Nanobody design against an EthD family reductase

The nanobody covers a largely helical patch of an EthD family reductase from a Rhodospirillaceae bacterium, along with an adjoining loop. The surface is mostly polar, with acidic and amide side chains surrounding a few hydrophobic ones. Every structure and binding outcome described here comes from computational prediction, and none has been measured.

Target sequence: MSENILVVLTNPVAGKEDEFNDWYSNIHIQEICQLSGFKSAQRFKLGDAQMGPGGAHGYLAIYEIDGDPAAALEALKAARPDLNMTDALDRDTTSVLTFGAITAKVTAS

Starting nanobody (VHH): EVQLQASGGGFVQPGGSLRLSCAASGAVGDIRAMGWFRQAPGKEREFVSAILLRRNEIHYYADSVKGRFTISRDNSKNTVYLQMNSLRAEDTATYYCAWWVKYSRRILKTYWGQGTQVTVSS

The predicted pose of the binder on its target:
């Protein structure tokens, strides 16, 4: 079984970061995890430590997909009209991608 | 817009119970979710529990309170409750209710109640 993930990179609208985080952390990822094919979610904030200039996105959500990524995306598309959305999300800079694992997980000793 | 009144806090011994209430008034709007958060002094606000209102009510809880706390609501009173059983010292915090409400064009906004203090001490 290949492990598949949905990677969502986002920014809040300027001045609305608290509303964005309140919505994303407490409503949005819960709604997505109720959809067929999504089994977990975790949010991350861009860290202070970087190898170079910071990225274009302040926030990341990673969802584990259970089963076929195409089916999970269809479930998301079908649910989209009913999702509770904030105006604190900057949709112009939102990036949504799926990835599949091509190795086993490698862990340190 | 909606105004929230949280109540029901107090002093309780470890192992005891409390029931928090959060009543909504004013222009209530289209309610999409209701929940409870808590904040101990010097710590960030943390999620406790919420009801998500979709086709079905979905109730969910932070791992630290699962099995001990129960969220519910009263359909007729615009009120959400938190039944807290088997309370522990680490549950000591100011508890805040939050509601997610739409007023126009599917834009969801978060509204916060004032806090109610819960103190669990022997």
């Amino acid at each position: 079984m290949s492990e598949n993930i949905l990677v969502v990179l986002t920014n809040p609208v300027a001045g609305k970061e608290d509303e964005f985080n309140d919505w994303y952390s407490n409503i949005h990822i819960q709604e997505i995890c109720q959809l067929s094919g999504f089994k977990s979610a975790q949010r991350f904030k861009l860290g202070d430590a970087q190898m170079g200039p910071g990225g274009a996105h302040g926030y990341l959500a990673i969802y584990e997909i259970d089963g076929d990524p195409a089916a999970a995306l269809e479930a998301l598309k079908a649910a989209r009209p009913d999702l509770n959305m904030t105006d604190a999300l900057d949709r112009d800079t939102t990036s949504v991608l799926t990835f599949g694992a091509i190795t086993a997980k490698v862990t340190a000793s | 817009e909606v105004q929230l009144q949280a109540s029901g806090g107090g002093f309780v011994q470890p192992g005891g119970s409390l029931r928090l209430s959060c009543a909504a008034s004013g222009a209530v709007g289209d309610i999409r979710a209701m929940g409870w958060f808590r904040q101990a002094p010097g710590k960030e606000r943390e999620f406790v529990s919420a009801i998500l209102l979709r086709r079905n009510e979905i109730h969910y809880y932070a791992d630290s309170v699962k099995g001990r706390f129960t969220i519910s609501r009263d359909n007729s009173k615009n009120t959400v409750y938190l039944q807290m059983n088997s309370l522990r010292a680490e549950d000591t915090a100011t508890y805040y209710c939050a509601w997610w409400v739409k007023y126009s064009r599917r834009i969801l906004k978060t509204y916060w109640g004032q806090g109610t203090q819960v103190t669990v001490s022997s």

Numbering runs sequentially along each chain and follows no antibody scheme. In the starting model, the binder's CDR2 lies over target I27, E31 and Q34, while its framework meets target D22, N26 and Q30. CDR3 stretches from the helical residues to the target's N84–D87 loop, where CDR1 also reaches N84. Each candidate makes one edit to the parent, meaning the best design so far. Edits always name binder residues.

Benchmarked against the parent, here the starting design, the L108R candidate ranks far lower for predicted binding. L108 in CDR3 rests against target I27 and N84, and its backbone hydrogen-bonds with that of target M85. With arginine, the complex cannot be placed reliably, so there are no new contacts to read. A long, charged side chain may be a poor fit beside the hydrophobic I27. Leucine stays.

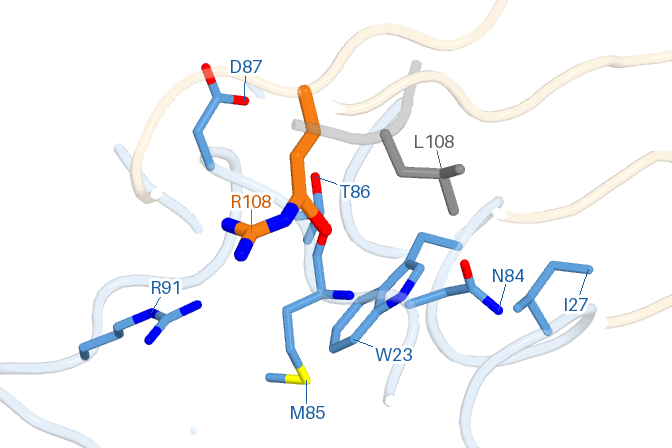
L108R near target I27, N84 and M85, with the old side chain in gray, the new one in orange and target residues in blue. The close-ups each come from a single predicted structure, whose polar contacts are dashed; a bond that most other predictions lack is treated as absent in the text.

The verdict on R54F is improved predicted binding. R54 in CDR2 forms a salt bridge with target E31. Phenylalanine gives that up and lies against target E31, Q34, L35, D82 and L83. Covering the leucines and the neighboring side chains with a ring is probably worth more than a charge pair that competes with water. CDR3 also shifts: R106 gains a backbone hydrogen bond with target D87, though it nears the like-charged target R91, and K102 and I107 lose some packing. This candidate becomes the parent.

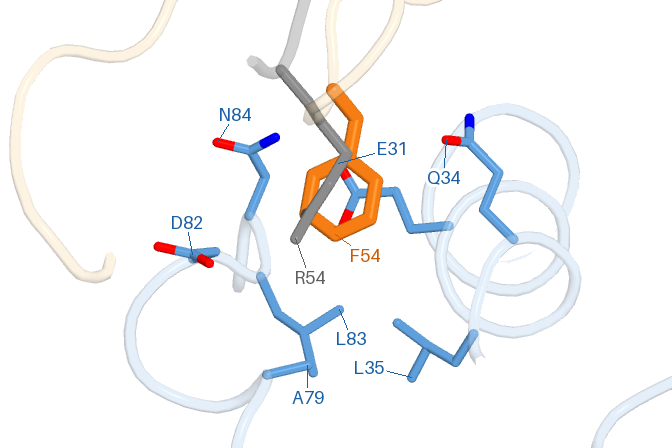
R54F among target E31, Q34, L35, D82 and L83.

W100I versus the new parent is predicted to be much weaker. W100 in CDR3 spans target N26 and I27, whereas isoleucine reaches only I27, and binder L108 loses its own contact with that residue. The broad indole ring seems to provide coverage, and perhaps support for the loop, that a compact hydrophobic side chain cannot. Tryptophan is kept.

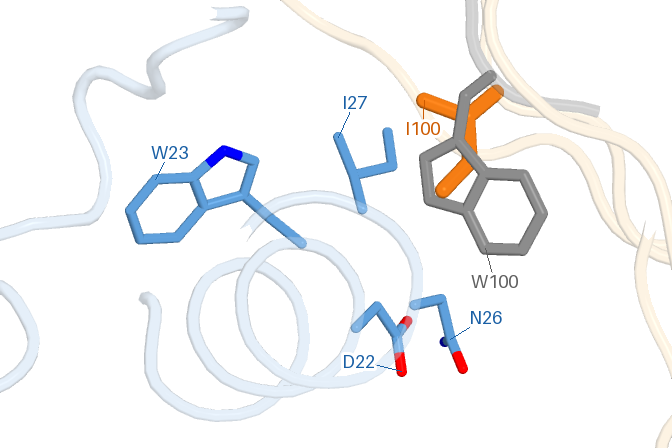
W100I beside target D22, W23, N26 and I27.

Set against the parent, A33V ranks lower for predicted binding. A33 in CDR1 only grazes target I27, and valine makes fuller contact with it. Binder W100 also picks up target D22, but L52 loses I27 and K102 loses its hydrogen bond to target N84. The branched side chain may be displacing a neighbor from I27 without covering much new surface. The edit is dropped.

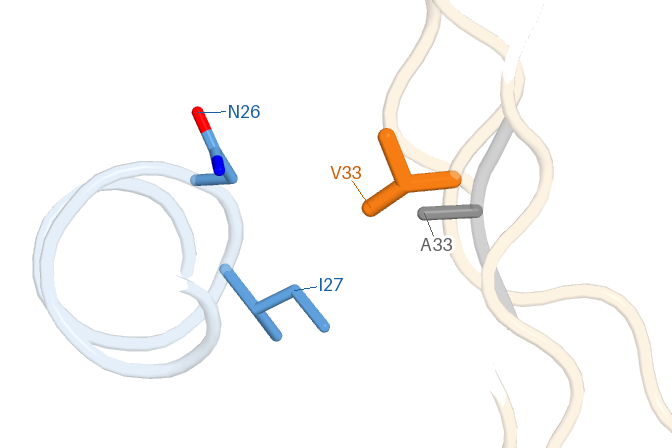
A33V next to target N26 and I27.

For L108Y, the computed verdict is reduced binding. Leucine bridges target I27 and N84, while tyrosine leaves I27 and lies along N84, M85 and T86 in a changed pose. Binder R32 gains a hydrogen bond to the backbone of target D82, and K102 loses the one to N84. Together with the arginine result, this suggests that the space suits a medium-sized aliphatic side chain better than a longer one with a polar end. The parent is retained.

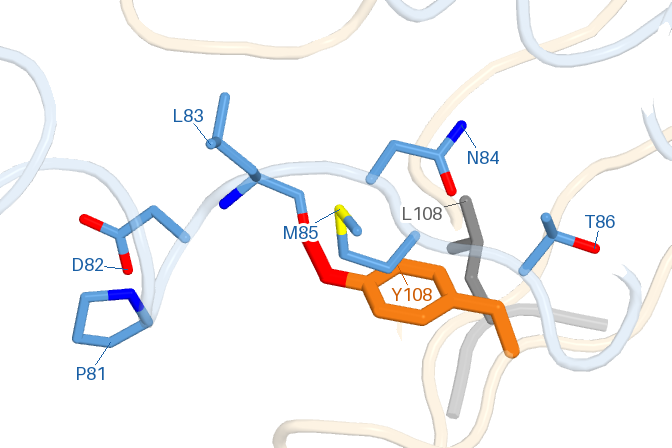
L108Y near target N84, M85 and T86, with the old binder laid onto the new pose.

W100Q comes out far weaker than the parent in the prediction. Glutamine replaces the ring over target N26 and I27 with a flexible amide, and no dependable binding arrangement emerges. An amide could in principle hydrogen-bond with N26, but like isoleucine it lacks the large, flat face that this position appears to need. The edit is not carried forward.

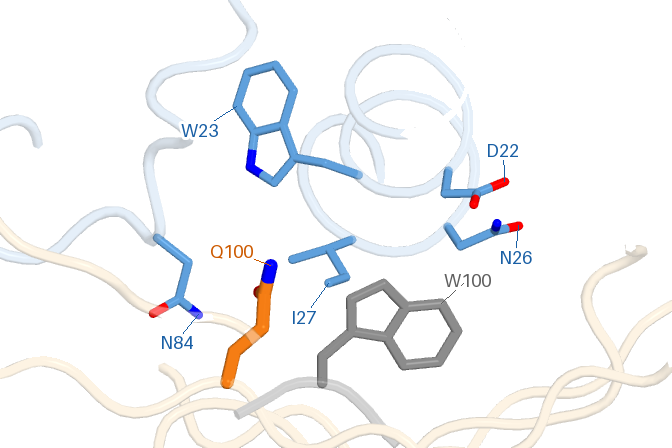
W100Q with target D22, W23, N26, I27 and N84.

Benchmarked against the parent, I107H ranks about equally for predicted binding. I107 in CDR3 only brushes target M85 and D87. With histidine, the backbone at this position hydrogen-bonds to that of M85, while binder K102 loses its bond to target N84. Isoleucine's side chain contributes little contact here, which may explain why a polar ring can stand in for it. With no clear gain, the parent stays.

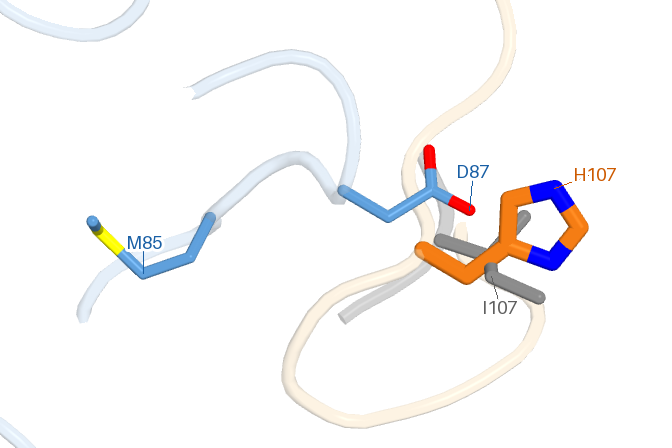
I107H alongside target M85 and D87.

The verdict on I58L is essentially unchanged predicted binding. I58 in CDR2 leans on target Q34, and leucine makes only light contact with Q30 and Q34. Moving the branch point loosens the fit at no evident cost, suggesting that close packing here is a minor part of the interface. Isoleucine remains.

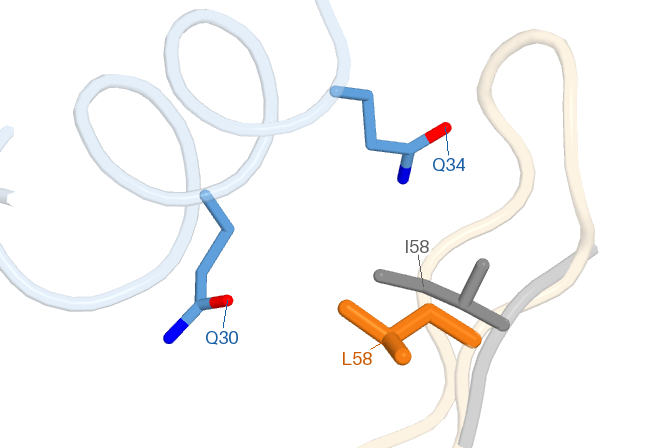
I58L near target Q30 and Q34.

T110R versus the parent is predicted to be roughly equivalent. In this parent, T110 in CDR3 scarcely reaches target D22. Arginine forms a salt bridge with D22 and lies against target E19, and binder F47, K102 and I107 gain packing contacts. However, W100 loses target N26, and R106 loses its backbone bond to target D87 while moving away from R91. The gains and losses may cancel, and a salt bridge to a surface carboxylate often adds little. The edit is not adopted.

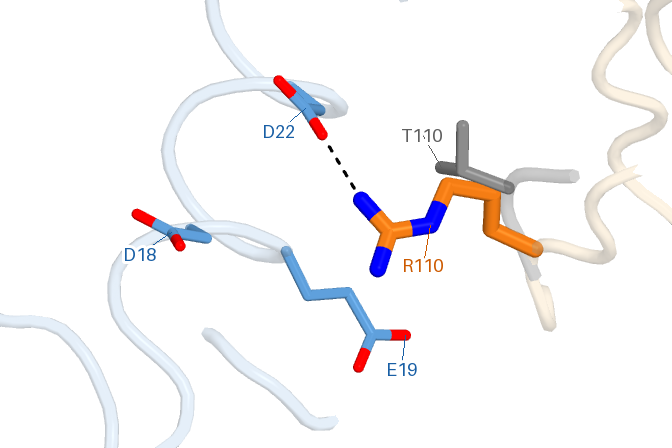
T110R facing target D18, E19 and D22.

Compared with the parent, A33F ranks higher for predicted binding. Where alanine hardly meets target I27, phenylalanine covers both I27 and N26. Binder W100 shifts from N26 to target D22, R55 settles against target D82, and I107 against target D87. L108 loses I27 and K102 loses its hydrogen bond to target N84. Since valine ranks below alanine, added bulk alone is not the explanation; the ring's reach and flat shape probably make the rearrangement worthwhile. This candidate, carrying R54F and A33F, becomes the parent.

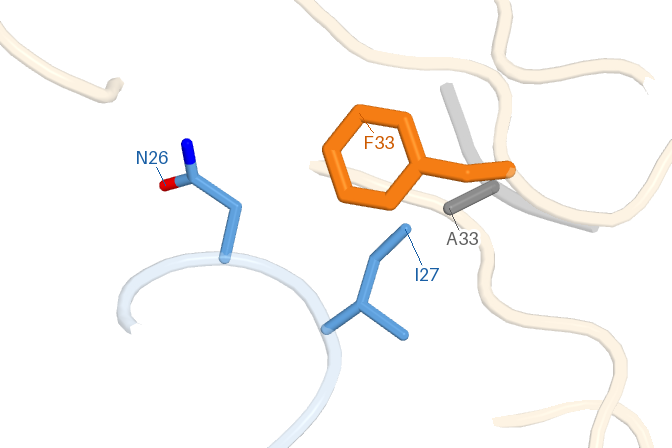
A33F over target N26 and I27.

For L52I, the predicted verdict is little change in binding. L52 in CDR2 sits against target I27 and E31. Isoleucine keeps both and adds target Q30, while framework Y60 gains packing with target N26. The two side chains share their size and nonpolar character, which appears to matter more than where they branch. The extra contacts bring no clear benefit, so leucine stays.

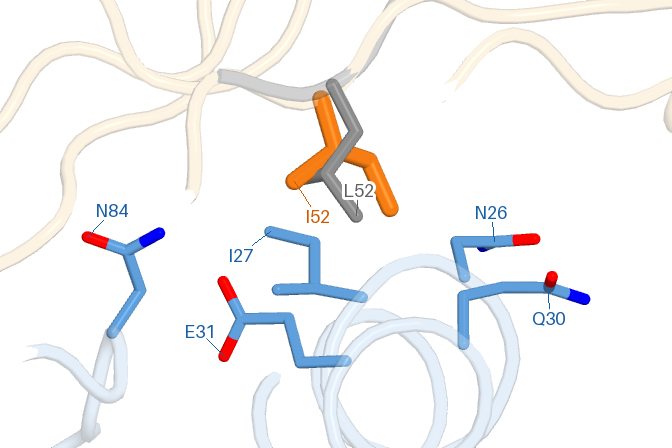
L52I among target N26, I27, Q30, E31 and N84.

I107P is predicted to bind much more weakly than the parent. I107 now rests against target D87, but the proline variant yields no trustworthy model of the complex. Proline removes the backbone NH and restricts the angles the chain can adopt. Given that histidine is tolerated in the earlier parent, a distorted CDR3 is a likelier cause than the loss of isoleucine's side chain. The edit is discarded.

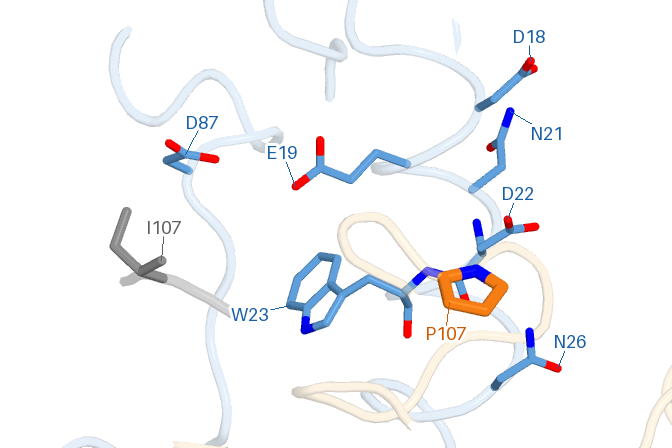
I107P, with the variant laid onto the earlier design's pose and target residues including D22, N26 and D87 drawn.

Benchmarked against the parent, R55N ranks far lower for predicted binding. R55 in CDR2 lies along target A79 and D82 and forms a salt bridge with D82. The shorter, neutral asparagine keeps only a glancing contact with D82, and binder I107 loses target D87. Unlike the salt bridge given up at position 54, this one goes with nothing to replace it. Both charge and length probably matter, though this edit cannot separate them. Arginine is kept.

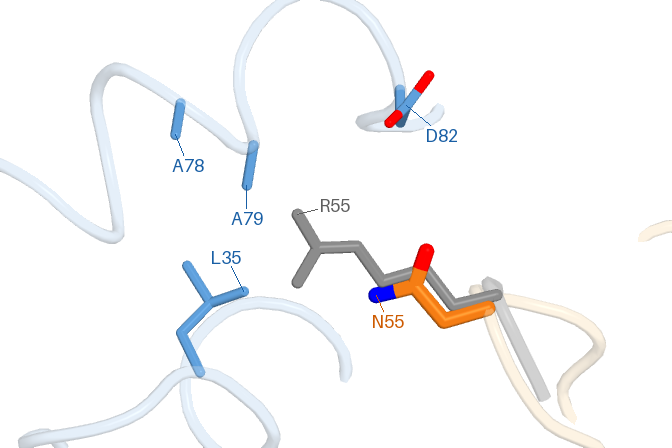
R55N near target L35, A78, A79 and D82.

The verdict on L52K is sharply reduced predicted binding. Leucine touches target I27 and E31, and with lysine in its place the complex has no reliable modelled arrangement. Pairing with E31 might look attractive, but the position also borders the hydrophobic I27, where shielding a charge from water is likely to be costly. The parent is unchanged.

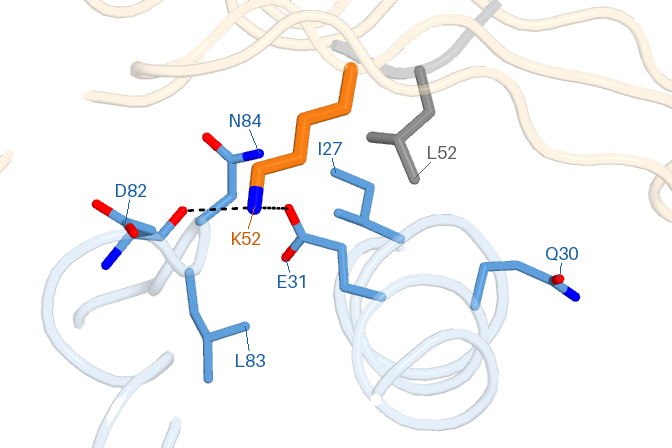
L52K with target I27, Q30, E31, D82, L83 and N84.

L53T versus the parent is about equivalent in the prediction. L53 in CDR2 hydrogen-bonds to target N84 through its backbone, and threonine preserves that bond. Because the interaction belongs to the main chain, the side chain seems free to become smaller and more polar. Leucine is retained.

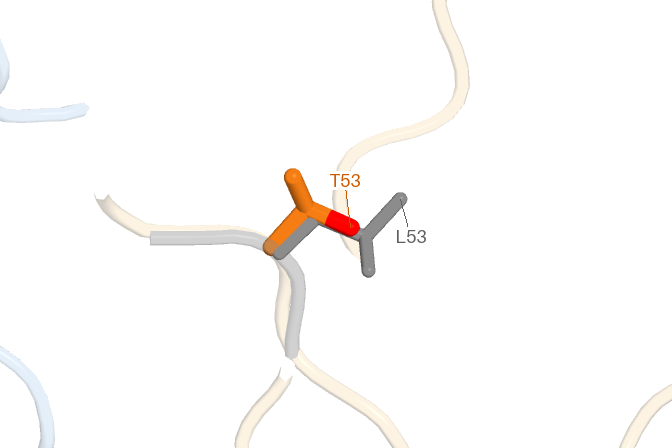
L53T, with no target residue close enough to be drawn.

Set against the parent, L52S ranks far lower for predicted binding. Serine gives up leucine's contacts with target I27 and E31 and only skims Q34. Framework Y60 trades its hydrogen bond to the backbone of target N26 for one to Q34, while binder R55 and I107 lose packing with target D82 and D87, respectively. Taken with isoleucine and lysine, this suggests that position 52 needs nonpolar bulk to keep the surrounding interface seated. The edit is dropped.

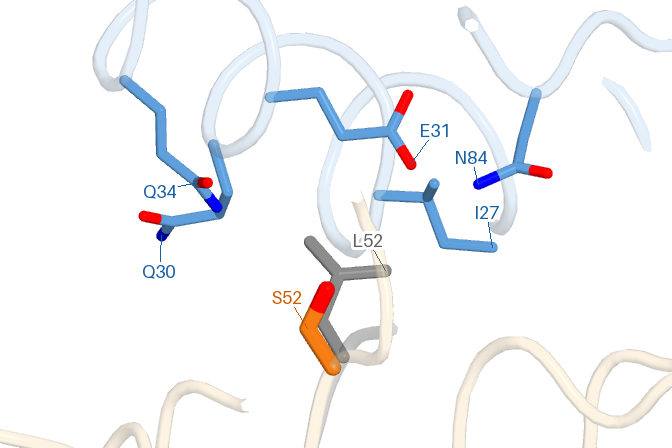
L52S near target I27, Q30, E31, Q34 and N84.

For R32Y, the computed verdict is greatly reduced binding. R32 in CDR1 both lies against target N84 and hydrogen-bonds to it. Tyrosine still touches N84 and adds target I27, but the hydrogen bond disappears. CDR3 also loosens, with R106 losing its backbone bond to target D87 and its packing with R91, and I107 leaving D87. Arginine probably helps hold the binder against this target loop in a way that the stiffer ring cannot. R32 stays.

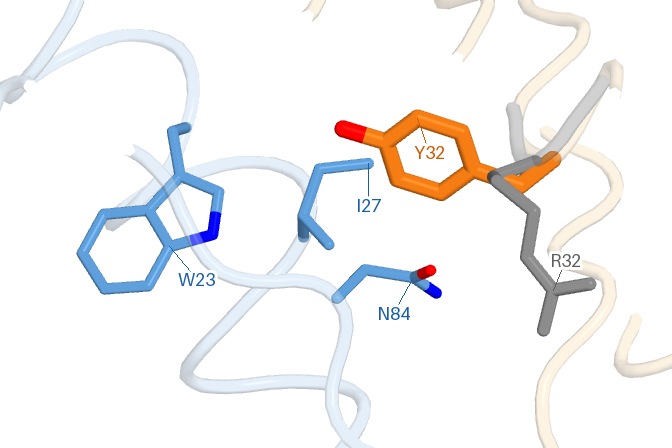
R32Y beside target W23, I27 and N84.

W100L versus the parent is predicted to be far weaker. Tryptophan here spans target D22 and I27, and leucine retains only I27. Binder K102 regains its hydrogen bond to target N84 and L108 reaches target W23, but R32 loses its bond to N84, L52 loses target E31, and R55 loses target A79. As with isoleucine and glutamine, a smaller side chain seems unable to replace the indole, and the changes spread well beyond the edited position. The parent is kept.

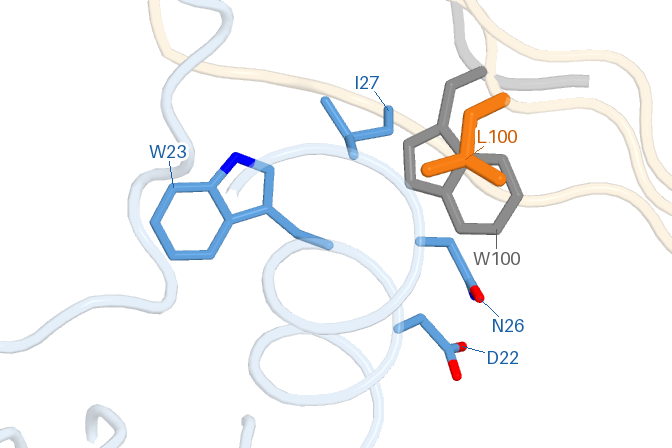
W100L with target D22, W23, N26 and I27.

The best design overall carries R54F and A33F. It ranks far above the starting nanobody for predicted binding, although confidence in its modelled interface is only moderate.

Final sequence: EVQLQASGGGFVQPGGSLRLSCAASGAVGDIRFMGWFRQAPGKEREFVSAILLFRNEIHYYADSVKGRFTISRDNSKNTVYLQMNSLRAEDTATYYCAWWVKYSRRILKTYWGQGTQVTVSS

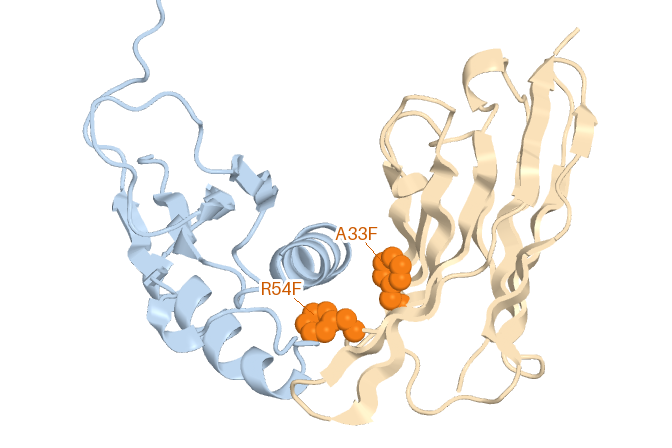
The whole final complex, with the target in pale blue, the binder in pale orange and the side chains that differ from the start as orange spheres.

The predictions favor a binder that surrounds target I27 with well-fitted nonpolar side chains. That means phenylalanine at 33 to cover N26 as well, tryptophan at 100 to extend toward D22, and leucine or isoleucine at 52 to reach E31. Phenylalanine at 54 covers the neighboring patch around target L35 and L83. On the target's polar side chains, the models prefer R55 paired with D82, R32 hydrogen-bonded to N84, and leucine at 108 resting against N84. Framework F37, R45 and Y60 also meet the target, but their importance is untested.

The substitutions L53T, I58L, I107H and T110R are tolerated without predicted gain. The predictions disfavor smaller side chains at 100, lysine or serine at 52, valine at 33, arginine or tyrosine at 108, proline at 107, and the replacement of R32 with tyrosine or R55 with asparagine. Although this surface is acidic, none of the positive charges added to the binder improves the prediction. The computed gains come from aromatic rings placed where they cover more of the target.